# A nanobody against arsenate reductase ArsC

The starting design is a nanobody that lies across a largely hydrophobic patch of its target, the arsenate reductase ArsC from Methanomicrobium.

Target sequence: MPEKKKILFVCNHNAGRSKMAAAILNARYGDRYEGFSAGVNPAASVNETPIAVLKVIGIDISDEKTRNVRDYKDEYFDVAVITCSCSDDVKKSINAKFVIDQRFADPYLFSGPKEEVTAGFRKVRDAISDWVDGQFGIMKF

Starting nanobody: QVQLQESGGGLVQPGGSLRLSCAASGTTSPIFVFGWYRQAPGKERELVASINIFGDTDYAESVEGRFTISRDNVKNTLYLQMNSLKPEDTAMYYCRDEATKSWGQGTQVTVSS

Residues are numbered sequentially along each chain, not by an antibody scheme. In CDR1, F32 sits between the target's strands and a helix. In CDR2, I53 and F54 rest on the strands, while D58 joins framework residues L47 and A60 against the target's C-terminal tail, I138 to F141.

Every structure and outcome here is computed, and none is measured. Each variant is compared with the template, the best design so far. Mutations are always in the nanobody.

## F32L/A99G

F32 packs against the target's V79, I100, Q135 and F136, while A99 in CDR3 grazes Q102, W131 and Q135. The pair is predicted to stabilize the complex and becomes the template. L32 trades F136 for W131, and the nanobody's P30 gains target I100. Smaller side chains may let the loops settle closer, though this variant cannot apportion the credit.

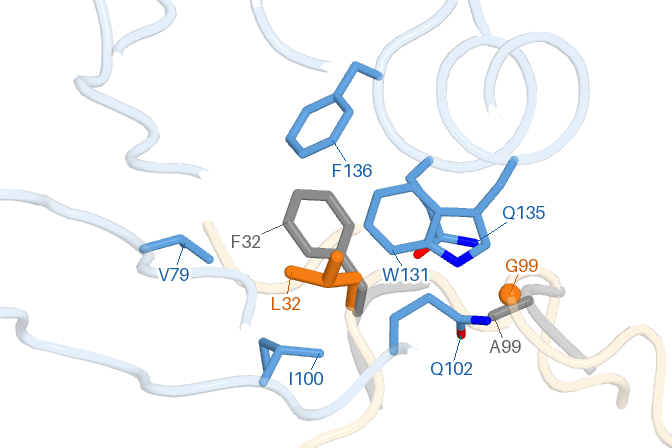
F32L/A99G with target V79, I100, Q102, W131, Q135 and F136; old side chains are gray, new ones orange and target residues blue. Each close-up shows one of several predicted models, with close polar atoms joined by dashes; a bond that most other predictions lack is treated as absent in the text.

## P30M/D56N

P30 rests on target F98 and I100, and D56 only brushes M139. By the model, this variant is less likely to bind. M30 keeps F98 but loses I100, while N56 remains peripheral. Proline's rigidity may help shape CDR1, although either mutation could be responsible.

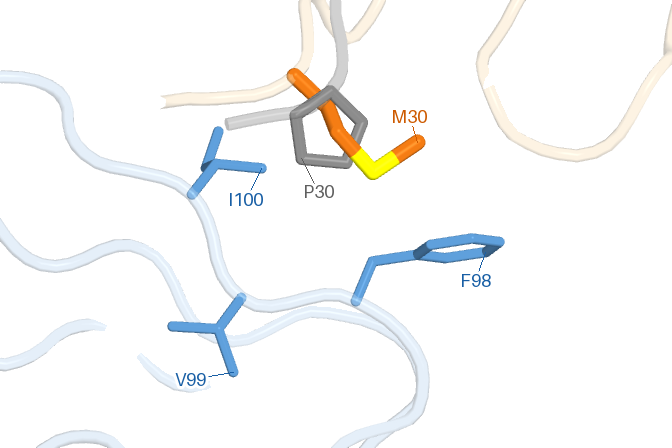
P30M with target F98, V99 and I100.

## D58V/G99Y

D58 lies against target M139 and F141; G99 skims Q102, W131 and Q135. Together, the mutations are predicted to destabilize the complex. V58 keeps both partners, and Y99 packs against its neighbors and hydrogen-bonds to Q102. The added contacts may not repay the loss of glycine's flexibility or aspartate's charge.

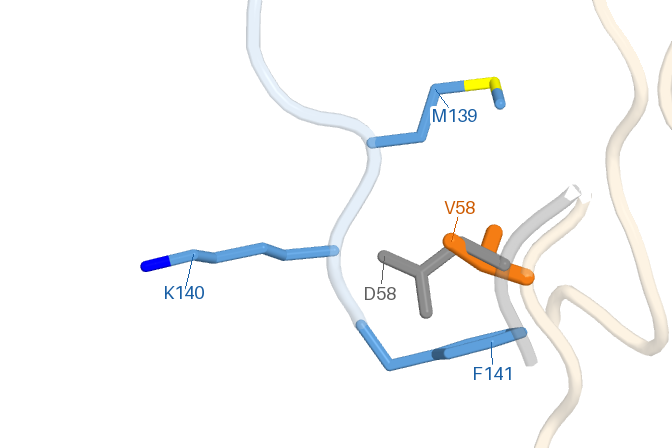
D58V with target M139, K140 and F141.

## T57I

T57 in CDR2 makes only a glancing contact with target M139. The variant is about as likely to bind, by the model, and the template stays. I57 has no lasting target contact, so its extra hydrophobic surface probably goes unused.

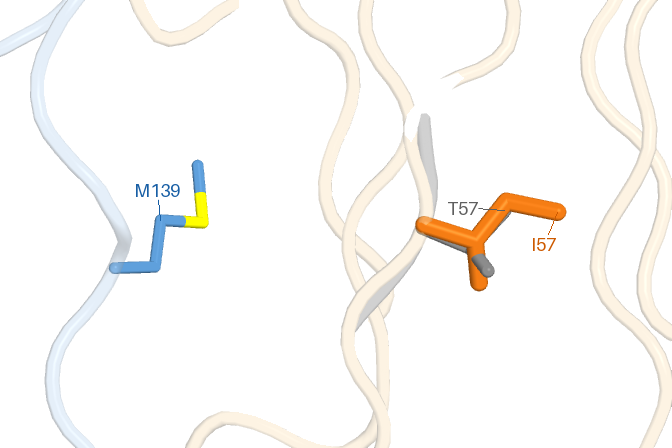
T57I with target M139.

## D58E

This mutation lengthens the acidic side chain lying on target M139 and F141. It is predicted to stabilize the complex and is carried forward. E58 packs on F141 alone, while the nanobody's L47 picks up M139. Longer reach may suit the tail, but the contacts offer no clear explanation.

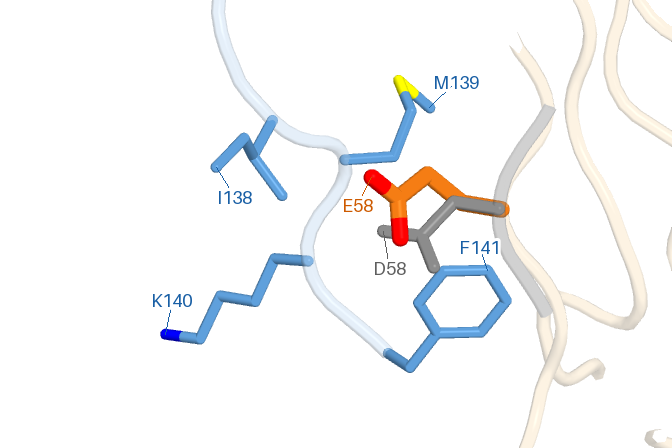
D58E with target I138, M139, K140 and F141.

## I53W/E58W

I53 contacts target F98, and E58 contacts F141. With both replaced by tryptophan, the nanobody is far less likely to bind, by the model. No reliable pose emerges, so crowding by the large rings is only a guess.

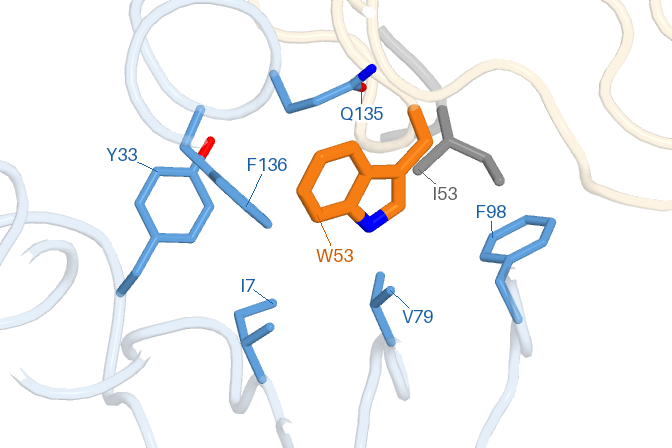
I53W with target I7, Y33, V79, F98, Q135 and F136.

## F34M

F34 in CDR1 has no consistent contact with the target. Replacing it is predicted to destabilize the complex greatly. M34 also stays off the target, and the nanobody even gains a hydrogen bond from the V33 backbone to target Q135. Contacts do not explain the loss; the ring may support CDR1 from within the fold.

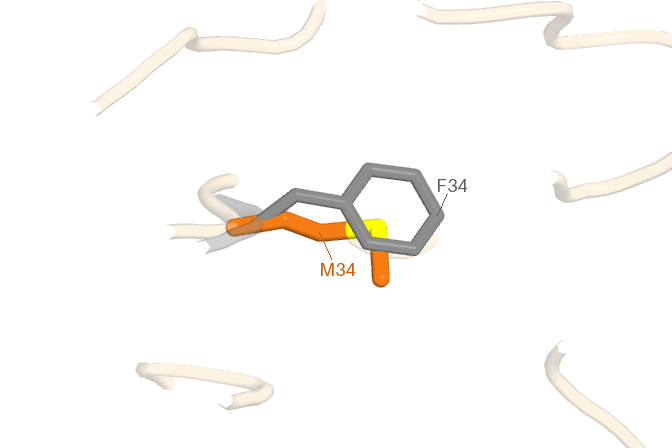
F34M, with no target residue close enough to draw.

## L32V

In the current template, L32 touches target I100, W131, Q135 and F136. Shortening it makes the nanobody far less likely to bind, by the model. V32 retains only I100 and Q135, and the nanobody's E98 loses its backbone hydrogen bond to Q135. Valine seems too short to reach the aromatic side of this pocket.

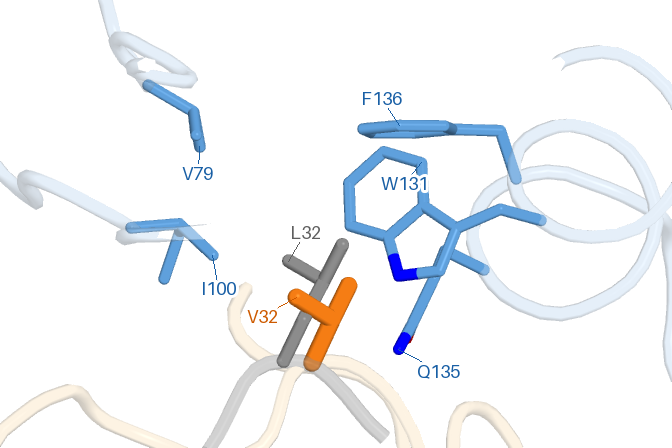
L32V with target V79, I100, W131, Q135 and F136.

## G99A

This mutation restores the original alanine where glycine lightly touches target Q102, W131 and Q135. The predicted effect is to destabilize the complex. A99 packs on W131, yet even a methyl group may hinder the loop's fit. This suggests that glycine contributed to the gain from F32L/A99G.

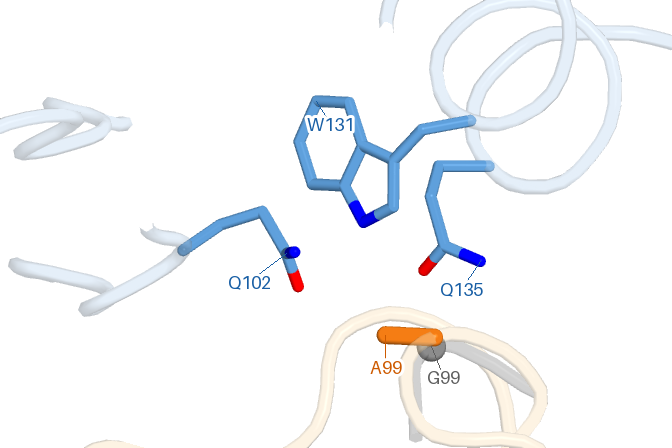
G99A with target Q102, W131 and Q135.

## G99L

Leucine now replaces the same glycine beside target Q102, W131 and Q135. By the model, binding becomes much less likely. L99 packs on those residues, while target M139 passes from the nanobody's L47 to E58. Alanine, leucine and tyrosine all add contacts here without producing a better variant, suggesting a need for close approach or backbone freedom.

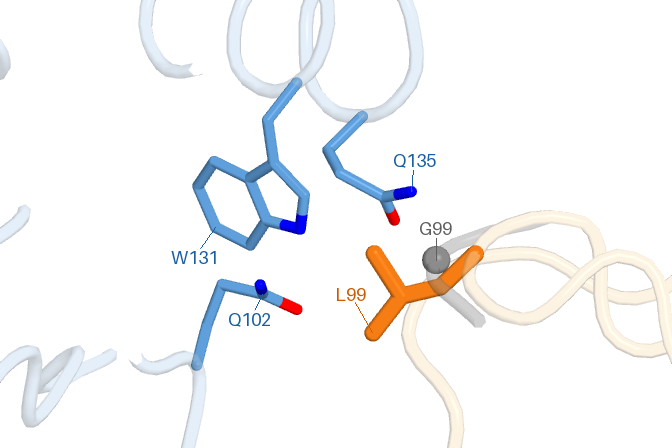
G99L with target Q102, W131 and Q135.

## E58W/E98W

E58 touches target F141, while E98 in CDR3 packs on M139 and hydrogen-bonds through its backbone to Q135. These mutations are predicted to destabilize the complex. W58 merely grazes K140, W98 moves to I138 without the hydrogen bond, and the framework loses contacts with the tail. Either ring could be displacing the tail.

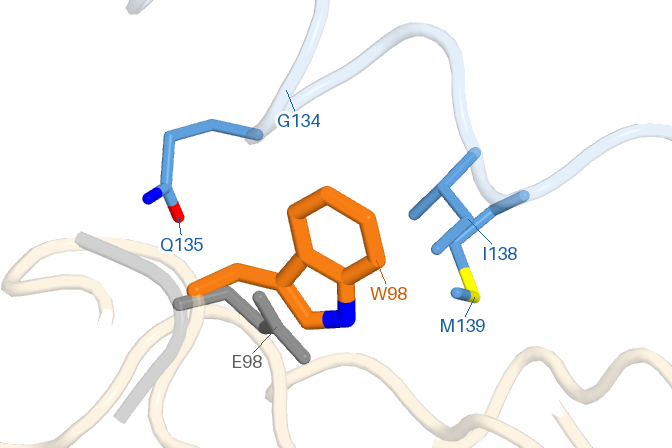
E98W with target G134, Q135, I138 and M139.

## I53L/F54Y

I53 sits on target F98, and F54 nestles among K5, Y33, D78 and V79. Conservative as they look, the changes leave the nanobody far less likely to bind, by the model. The pose is too uncertain to assign contacts. The CDR2 tip may need a precise shape, upset by altered branching or an added hydroxyl.

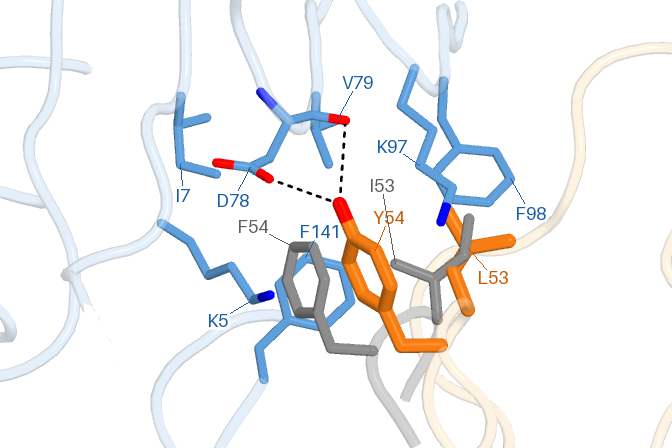
I53L/F54Y with target K5, I7, D78, V79, K97, F98 and F141.

## S29N/S50R

S29 hydrogen-bonds to the backbone of target D101, and S50 touches M139. The combination is predicted to stabilize the complex and becomes the template. N29 keeps the bond and adds packing on I100 and D101, while R50 spans I138 and M139. The nanobody's V33 and N52 also gain tail contacts as L47 loses its own. Fuller packing at either site could explain the improvement.

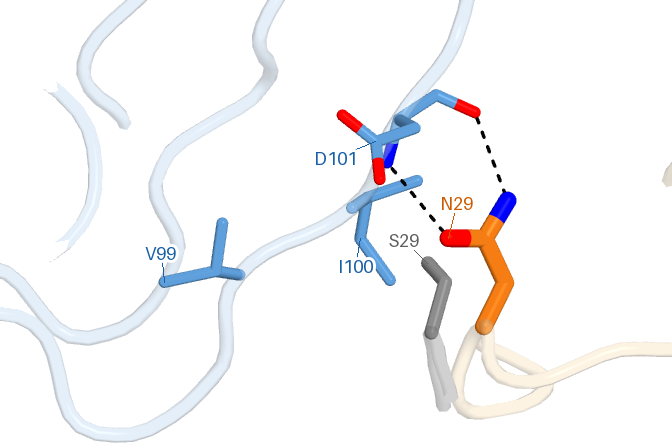
S29N with target V99, I100 and D101.

## V33A/E58W

V33 packs against target Q135, I138 and M139; E58 now touches M139 and hydrogen-bonds to the K140 backbone. A large destabilization of the complex is predicted. A33 only brushes I138 and F141, and W58 lies on K140 and F141 without the hydrogen bond. The nanobody's R50 and N52 also let go of M139, so a looser hold on that methionine is a plausible cause.

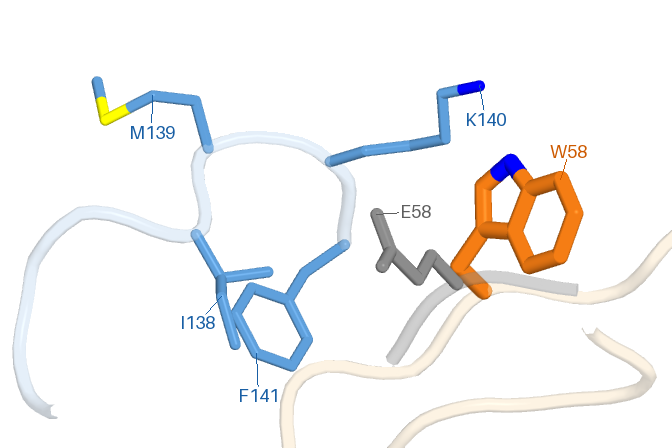
E58W with target I138, M139, K140 and F141.

## L32Y/N52D

L32 contacts target V79, I100, W131 and Q135, and N52 touches M139. This variant is less likely to bind, by the model. Y32 hydrogen-bonds to target Y33, and D52 forms a salt bridge with target R32, but position 32 of the nanobody loses V79 and W131. The polar gains may not offset the lost hydrophobic packing.

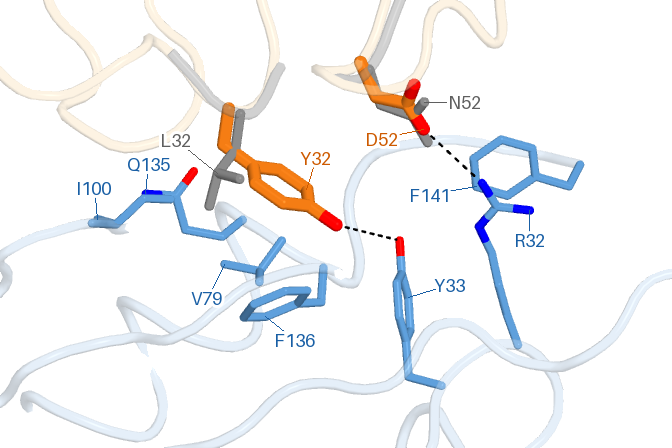
L32Y/N52D with target R32, Y33, V79, I100, Q135, F136 and F141.

## The resulting design

The best design carries S29N/F32L/S50R/D58E/A99G. By the model, it is far more likely to bind than the start, and its interface is predicted with confidence.

Final nanobody: QVQLQESGGGLVQPGGSLRLSCAASGTTNPILVFGWYRQAPGKERELVARINIFGDTEYAESVEGRFTISRDNVKNTLYLQMNSLKPEDTAMYYCRDEGTKSWGQGTQVTVSS

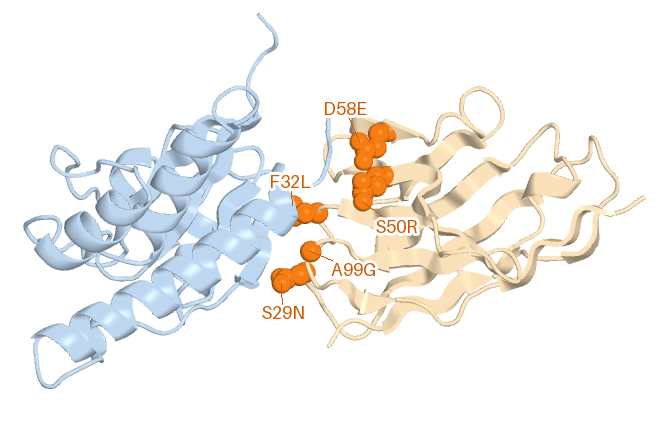
The final complex, with the target pale blue, the nanobody pale orange and side chains that differ from the start as orange spheres.

## What this target wants

The predictions favor a medium-sized aliphatic side chain at nanobody position 32, reaching target V79, I100, W131 and Q135. Of the residues tried there, only leucine contacts W131. Along the strands, they favor keeping P30, I53 and F54 for hydrophobic packing, with polar N29 bonding to the target's D101 backbone.

At the target's tail, the favored arrangement has V33 and the long R50 covering I138 and M139, and acidic E58 bonding to the K140 backbone. The evidence for N29, P30, V33, R50, I53 and F54 comes from paired mutations, so their individual importance is less certain.

The predictions argue against any side chain at nanobody position 99 and against replacing F34 with methionine, even though F34 lies outside the interface. Tryptophan at 53, 58 or 98 also looks unpromising, though it was never tried alone. Added contacts appear to help only when the existing fit is preserved.